# Editing an antibody against Wiskott-Aldrich syndrome protein

Target, from human Wiskott-Aldrich syndrome protein: GHMSGFKHVSHVGWDPQNGFDVNNLDPDLRSLFSRAGISEAQLTDAETSKLIYDFIEDQGGLEAVRQEMRRQ

Starting antibody Fv, numbered sequentially along each chain: VH: EVKLVESGEGLVKPGGSLKLSCAASGFQFFVYAMSWVRQTPEKRLDWVAYIQAILNRTYYADTVKGRFTISRDNARNTLYLQMSSLKSEDTAMYYCTRGGPQKRTRAFAVWGTGTTVTVSS VL: DIVMTQSQKFMSTSVGDRVSVTCKASQNVNNKVAWYQQKSGQSPKVVIYSASTRASGVPDRFTGSGSGTDFTLTISNVQSEDLAEYFCHQGYSNSWTFGGGTKLEIK

Folding the sequences together gives this model.
């Protein structure tokens, strides 16, 4: 098990058909995607958003990405 | 087709500056780690700088730290290398390289055609 | 920095031979080794990554082996188009380093 500071296991909010929910996006992910130049169109596109999701999973999930962002 | 094209070649004097660009096409640039790798006249390959996909954390070879800056513009599909305080040992063919979309590959999977930097008096 | 050593600068061979190019890391790099082929006048091209995985389009006569500190690129049934310089490379650390290269020549 892992503890992320939530009552639930961390969830990135990605859906295979609709991409990321841009209206309810994790604030750390919003900041990251904005700085990386990732548009809302890319976040909601099925194919493109899957690449972004795969990146997050390759890092070890949302908490791993948060830790890397804090390291700067 | 996946393509990386470097530009910005130049002949500069020691202490000078030069900015290299790499235009990427044929793939979703923003999800790939990118690097600059150079090949000296003696044919030695030296990694120069690396920038992560999305997170954009940068790493530099010790020989260029404080003098070179790697950056990227994901909207323009372009990788940059700002070089300053150039030395004769910086003379090389500079290649733009693409990593894999996943961290575990950690190889330079795609290479551009290269652009020449010459530093001499 | 992790030093990657290719002890042979030149190797001579004939078409049809089997050759092995070796590379030694100064410390454990797990399987984070790639091999690059560079033909005269061309950019390097990855042929093996993760120590033993062939890159797309690379003939199966190219095999990579090893882990930890000792790595080998083996070319079976060498063809004239395999004449090139071969470089090993570690991606284990965030200070990627290359071996000095091994030039494969035909007699």
């Amino acid at each position: 098990g892992h503890m992320s500071g939530f009552k639930h296991v961390s969830h990135v909010g990605w859906d295979p058909q609709n991409g990321f929910d841009v209206n309810n996006l994790d604030p750390d992910l919003r900041s990251l995607f904005s700085r990386a130049g990732i548009s809302e169109a890319q976040l909601t596109d099925a194919e493109t958003s899957k690449l972004i999701y795969d990146f997050i999973e390759d890092q070890g999930g949302l908490e791993a990405v948060r830790q890397e962002m804090r390291r700067q | 087709e996946v393509k990386l094209v470097e530009s910005g070649e130049g002949l500069v004097k020691p202490g000078g500056s030069l900015k290299l660009s790499c235009a990427a096409s044929g793939f979703q640039f923003f999800v790939y780690a990118m690097s600059w790798v150079r090949q000296t006249p003696e044919k030695r390959l030296d990694w120069v700088a690396y920038i992560q996909a999305i997170l954009n954390r940068t790493y530099y070879a010790d020989t260029v730290k404080g003098r070179f800056t790697i950056s990227r513009d994901n909207a323009r599909n372009t990788l940059y290398l700002q070089m300053s305080s150039l030395k004769s040992e910086d003379t090389a063919m500079y290649y733009c390289t693409r990593g894999g979309p996943q961290k575990r590959t950690r190889a330079f999977a795609v290479w551009g055609t290269g652009t020449t930097v010459t530093v001499s008096s | 920095d992790i030093v990657m050593t290719q002890s042979q600068k030149f190797m001579s061979t004939s078409v049809g031979d089997r050759v092995s190019v070796t590379c030694k890391a100064s410390q454990n790099v797990n399987n984070k080794v790639a091999w690059y082929q560079q033909k005269s006048g061309q950019s390097p091209k990855v042929v093996i990554y993760s120590a033993s995985t062939r890159a797309s389009g690379v003939p199966d006569r190219f095999t990579g082996s090893g882990s930890g500190t000792d790595f080998t690129l083996t070319i079976s049934n060498v063809q004239s188009e395999d004449l090139a310089e071969y470089f090993c490379h570690q991606g284990y650390s965030n200070s990627w380093t290359f071996g000095g290269g091994t030039k494969l020549e035909i007699k």

All structures here are computed rather than measured, so every effect on binding is a prediction.

## 1. How does VH F30K/V31L/R104L affect the bound state?

Prediction: The bound state is greatly stabilised, and this variant becomes the working design.

In CDR-H1, VH F30 packs against target I38, T48 and I52, whereas K30 hydrogen-bonds to Q42 and the G37 backbone. VH L31 extends valine's contact with target L51 to I38 and I52, plausibly taking over the hydrophobic role. VH 104 has no steady contact either way. The pose also shifts, and no single edit can claim the gain.

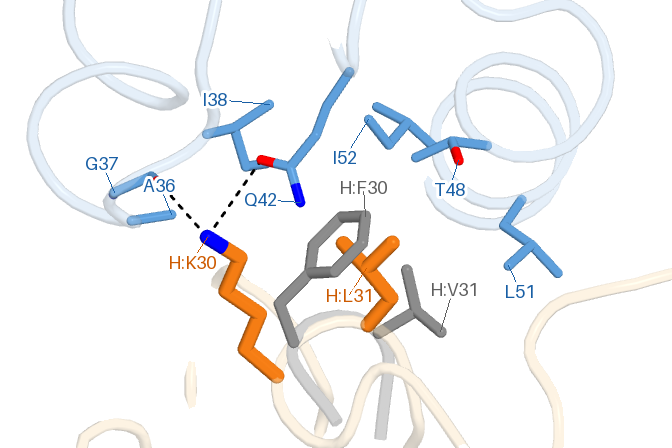
VH F30K/V31L near target G37, I38, Q42, L51 and I52, with old side chains gray, new ones orange and target residues blue. Throughout, dashed lines are the polar contacts of just the one model drawn; the text counts only contacts that most of the models share.

## 2. Is the effect of VH Q52L on affinity positive, negative or null?

Prediction: Negative, so the working design keeps Q52.

This CDR-H2 glutamine hydrogen-bonds to target Q59, which leucine only grazes. A greasy side chain may be a poor neighbour for that polar amide, and a new contact between VH K103 and target D58 does not compensate.

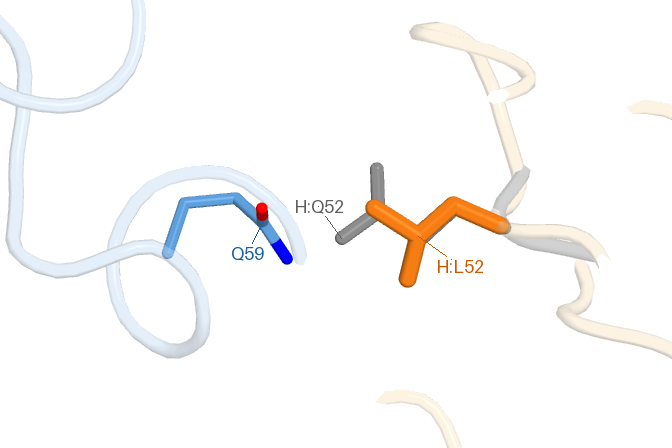
VH Q52L beside target Q59.

## 3. What does VH I54V/R57N/P101M mean for target engagement?

Prediction: Probably much weaker engagement. The edits are dropped.

In CDR-H2, VH V54 keeps target L32 and F55 but loses isoleucine's reach to I38 and I52. VH N57 replaces a salt bridge to target E68 with hydrogen bonds to E68 and Q72. In CDR-H3, VH M101 loses proline's packing on target L51, D54 and F55. Any of these losses could contribute.

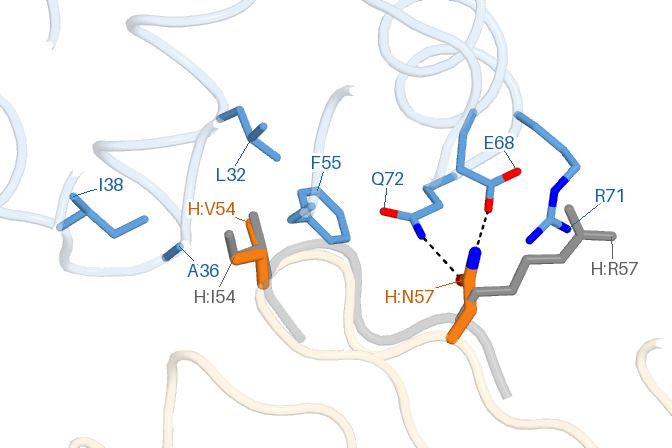
VH I54V/R57N with target L32, I38, F55, E68 and Q72.

## 4. Would one expect VH L31I/Q52E/R106G to bind less well than the working design?

Prediction: Yes, far weaker binding is expected, and the variant is set aside.

The antibody adopts a different pose. VH 31 leaves target I38, L51 and I52 for L32 and the A36 backbone, while VH E52 hydrogen-bonds to target Q42 instead of Q59. VH G106 gives up a faint contact with target D58. The cause of the rearrangement cannot be narrowed to one edit.

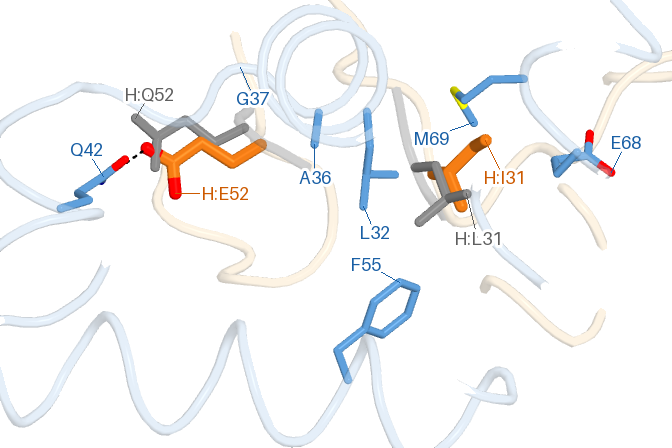
VH L31I/Q52E near target L32, A36 and Q42, with the old binder laid onto the new pose.

## 5. How does VH L55V alter the interaction with the target?

Prediction: The interaction is sharply diminished, so L55 stays.

At this CDR-H2 position, valine still packs on target L32, F55 and E68 and keeps the backbone hydrogen bond to Q72. It loses Q59, which seems little for so large a penalty. The shorter side chain, branched close to the backbone, may fill the site less well.

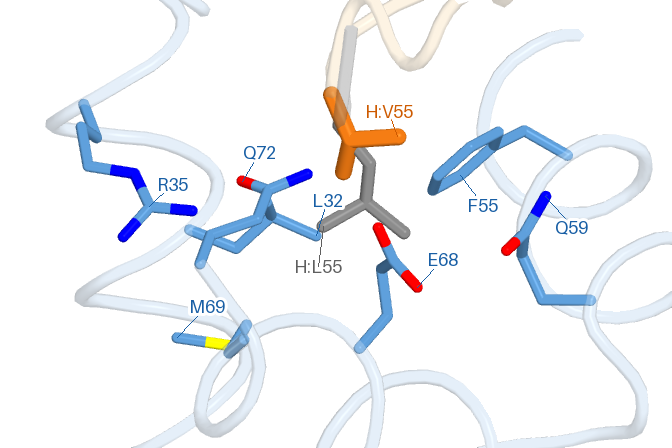
VH L55V among target L32, F55, Q59, E68 and Q72.

## 6. Is VH L104I an upgrade?

Prediction: No, more of a sidegrade. The working design keeps L104.

Neither side chain at this CDR-H3 position makes steady contact with the target, so changing the branching presumably has little to disturb.

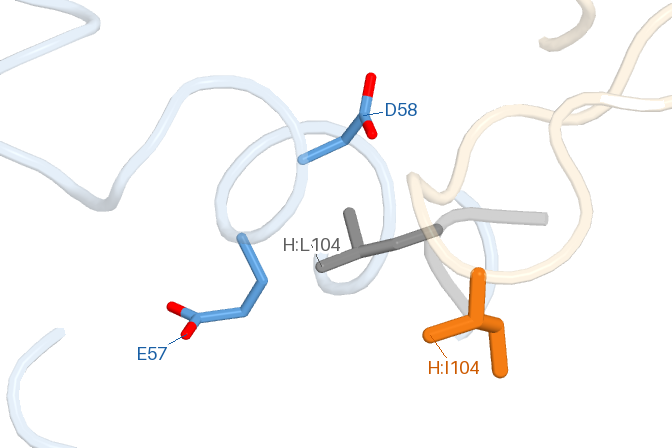
VH L104I with target E57 and D58.

## 7. What is the impact of VH K30L/L31Y/P101H on the bound state?

Prediction: The bound state is severely destabilised, and the edits are discarded.

No reliable pose emerges, so only the old contacts can be read. VH K30 loses the amine that can bond to target G37 and Q42. Aromatic rings replace VH L31 and P101, which both pack on target L51, and might crowd that surface.

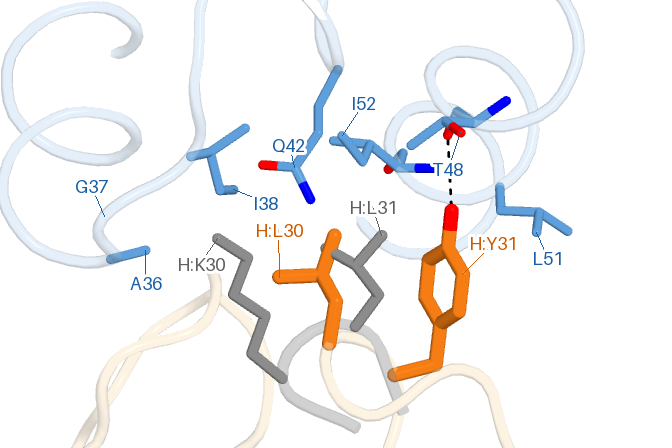
VH K30L/L31Y with target G37, I38, Q42, L51 and I52.

## 8. Does VH K30M/I54V/P101I have a positive, negative or null effect on affinity?

Prediction: Strongly negative. The working design is unchanged.

The pose is too uncertain to assign new contacts. Methionine lacks the hydrogen-bonding amine of VH K30, valine shortens VH I54 at the target's hydrophobic patch, and isoleucine removes the VH P101 ring that constrains CDR-H3. Their separate costs are unknown.

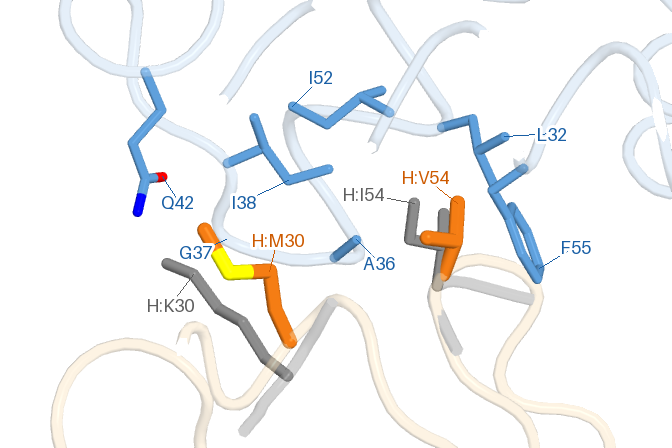
VH K30M/I54V with target L32, G37, I38, Q42, I52 and F55.

## 9. What follows for target engagement from VH I54L/L55F/L104Y?

Prediction: Probably no real change in engagement, and the variant is not adopted.

VH L54 keeps target F55 and adds a backbone hydrogen bond to R35, but loses L32, I38 and I52. The larger VH F55 extends to target A64 and V65, while its backbone bond to Q72 disappears. VH Y104 stays off the interface. Gains and losses may roughly cancel.

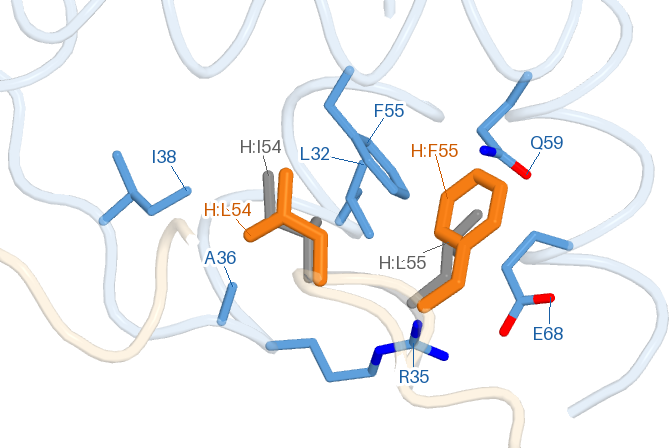
VH I54L/L55F with target L32, R35, I38, F55, Q59 and E68.

## 10. Should VH L31M/Y32R/L55F bind less well than the working design?

Prediction: Yes, much weaker binding is anticipated, so none of these edits is kept.

VH M31 and R32 retain their predecessors' packing partners, and VH F55 adds target V65 and M69. Elsewhere, VH K30 and Q52 lose hydrogen bonds and VH I54 loses target I38. Placing charged R32 against hydrophobic target L51 may be costly, but this variant cannot isolate that. More packing partners need not mean better predicted binding.

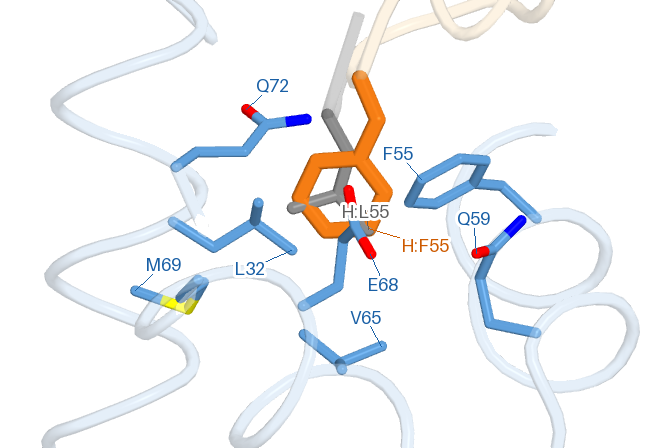
VH L55F among target L32, F55, Q59, V65, E68 and M69.

## 11. What does VH I54A do to the interaction?

Prediction: The interaction is greatly diminished, and I54 remains.

Isoleucine here packs against target L32, I38, I52 and F55. With alanine, the model finds no dependable pose. A methyl group is probably too small to cover this hydrophobic cluster, and since the edit comes alone, it points to VH I54 as an anchor.

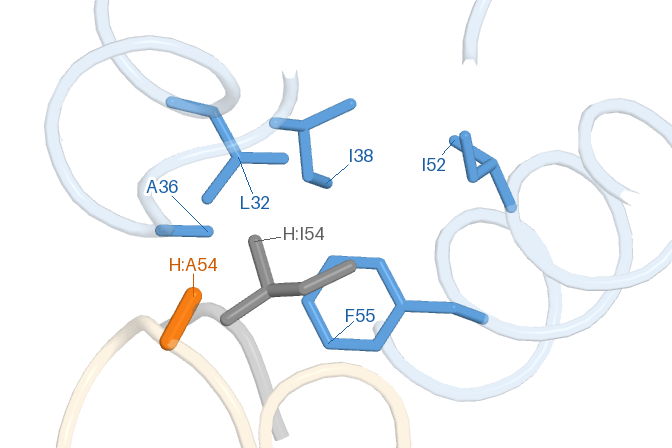
VH I54A with target L32, A36, I38, I52 and F55.

## 12. Does VH Q52S count as an upgrade?

Prediction: Yes, an upgrade, and S52 joins the working design.

Serine gives up glutamine's hydrogen bond to target Q59 and only brushes F55 and Q59. VH R57 now bonds to Q59 and no longer sits near the like-charged target R71. VH K30 trades target Q42 for the A36 backbone, and the VH Q102 backbone bonds to target D54.

Leucine also gives up the Q59 bond, with the opposite result. A small polar residue may leave its neighbours room to settle better.

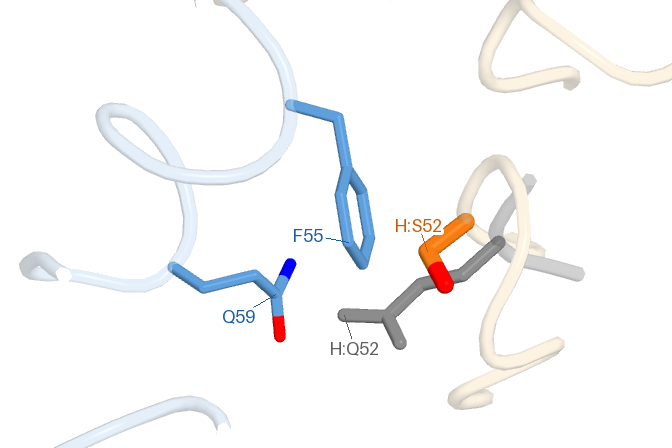
VH Q52S beside target F55 and Q59.

## 13. How does the bound state respond to VH K30G/Y50M/I54L?

Prediction: It is heavily destabilised, so the variant is left behind.

VH G30 loses lysine's hydrogen bonds to the target A36 and G37 backbone. VH L54 holds target I38 and F55 but not L32 or I52, and VH M50 loses a marginal contact with target D58. An earlier variant tolerates I54L, which casts some suspicion on K30G, though the surrounding edits differ.

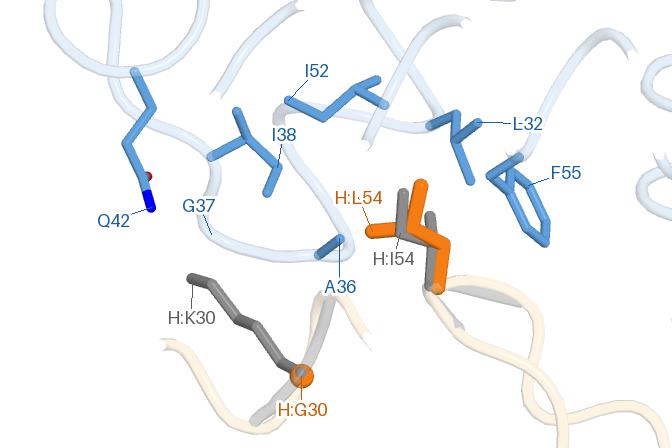
VH K30G/I54L with target L32, A36, G37, I38, I52 and F55.

## 14. Is the effect of VH Q102G/T105L with VL S93T on affinity positive, negative or null?

Prediction: Positive. All three edits enter the working design.

In CDR-H3, VH G102 gives up packing on target K50 and the backbone bond to D54. VH L105 packs on target D54 and D58, which threonine hardly reaches. VL 93, in CDR-L3, has no steady contact before or after. Leucine's longer reach is a plausible contributor, but it is not tested separately.

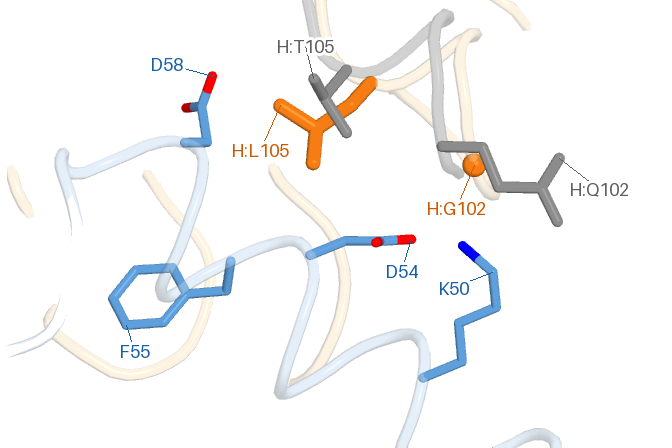
VH Q102G/T105L with target K50, D54, F55 and D58.

## 15. What is the consequence of VH K30M/L55S/G102W for target engagement?

Prediction: Probably far weaker engagement, and the working design stands.

No trustworthy pose is found. VH M30 cannot make lysine's side-chain hydrogen bonds, and VH S55 removes the hydrophobic bulk facing target L32 and F55. VH W102 might also be too large where glycine skims target K50 and D54.

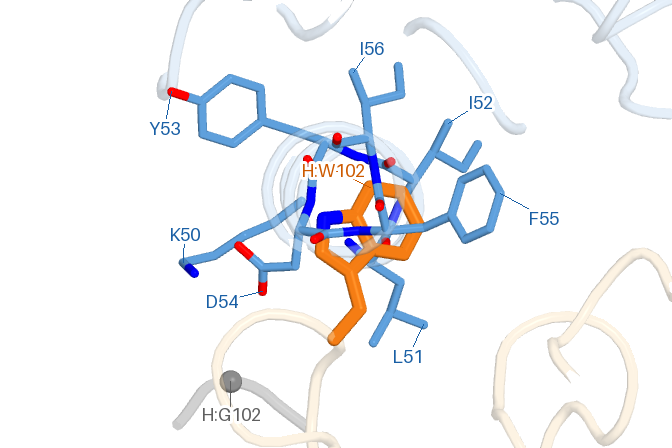
VH G102W near target K50, L51 and D54, with the variant laid onto the earlier design's pose.

## 16. Would one anticipate weaker binding from VH L31V than from the working design?

Prediction: Yes, far weaker, so L31 is retained.

Restoring the starting valine keeps target L51 and picks up I52, but loses I38. Although some packing appears elsewhere, hydrogen bonds from VH K30, L55 and R57 to target A36, Q72 and Q59, respectively, disappear. Leucine's extra length seems to help seat both CDR-H1 and CDR-H2.

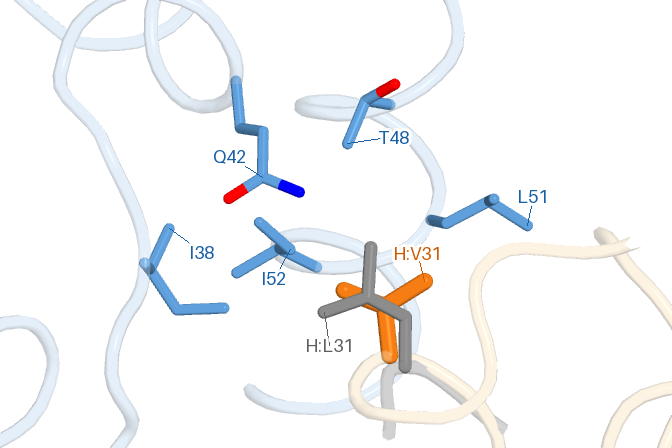
VH L31V with target I38, L51 and I52.

## 17. How does VH L105I change the interaction?

Prediction: It leaves the interaction essentially unaltered, and L105 stays.

Both isomers pack on target D54 and D58. This spot appears to accept either branching pattern at the same size.

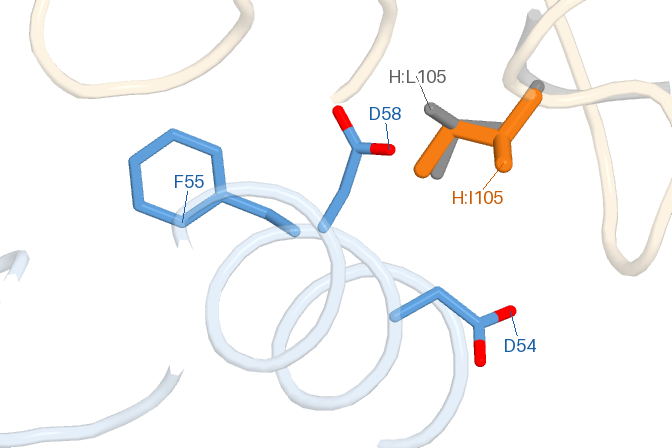
VH L105I beside target D54, F55 and D58.

## 18. Is VH G100Y/G102P with VL N30G an upgrade?

Prediction: No, a downgrade, and the edits are not carried forward.

VH G100 has no steady contact, whereas Y100 packs on target L51, D54 and F55 and hydrogen-bonds to the target backbone. VH P102 packs on target D54, which VH L105 loses. VL 30 stays out of contact. The contacts do not explain the decline, though replacing flexible glycines might strain CDR-H3.

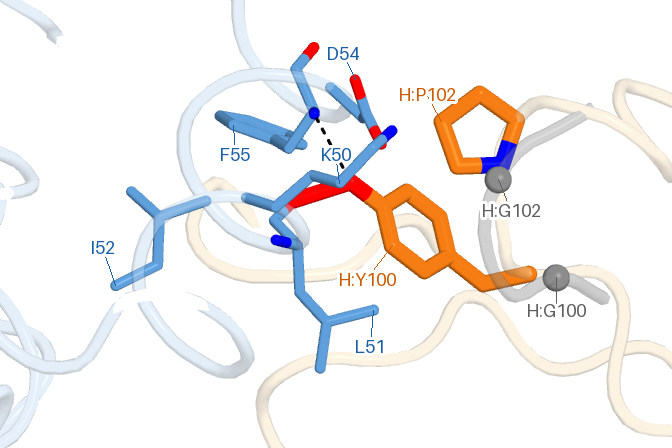
VH G100Y/G102P with target K50, L51, D54 and F55.

## The final design and what the target wants

Variant 14 is the best overall, with a confidently modelled interface and far better predicted binding than the start. It carries VH F30K/V31L/Q52S/Q102G/R104L/T105L and VL S93T.

Final sequence: VH: EVKLVESGEGLVKPGGSLKLSCAASGFQFKLYAMSWVRQTPEKRLDWVAYISAILNRTYYADTVKGRFTISRDNARNTLYLQMSSLKSEDTAMYYCTRGGPGKLLRAFAVWGTGTTVTVSS VL: DIVMTQSQKFMSTSVGDRVSVTCKASQNVNNKVAWYQQKSGQSPKVVIYSASTRASGVPDRFTGSGSGTDFTLTISNVQSEDLAEYFCHQGYTNSWTFGGGTKLEIK

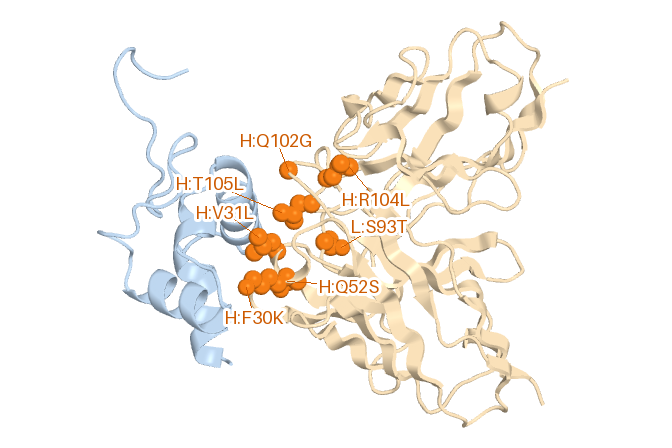
The final complex, with the target pale blue, the binder pale orange and side chains that differ from the start as orange spheres.

The predictions favor a VH-led interface on the hydrophobic face formed by target L32, I38, L51, I52 and F55. Leucine at VH 31, isoleucine at VH 54 and leucine at VH 55 cover it, with VH Y32 alongside. These choices have the clearest support, since L31V, I54A and L55V each sharply weaken predicted binding on their own.

Around that core, the predictions favor polar partners: VH Q28 for target Q42 and T48, VH K30 for the A36 and G37 backbone, VH R57 for Q59 and E68, and VH R106 for D58. These roles rest on modelled contacts and combined edits. VH 52 does best with a small polar serine, and VH 105 takes leucine or isoleucine, while VH 104 appears permissive.

Avoid shrinking the hydrophobic anchors or putting leucine at VH 52. Be cautious about replacing VH K30 or P101, or adding bulk at VH G100 and G102, as every combination that does so is predicted to bind less well.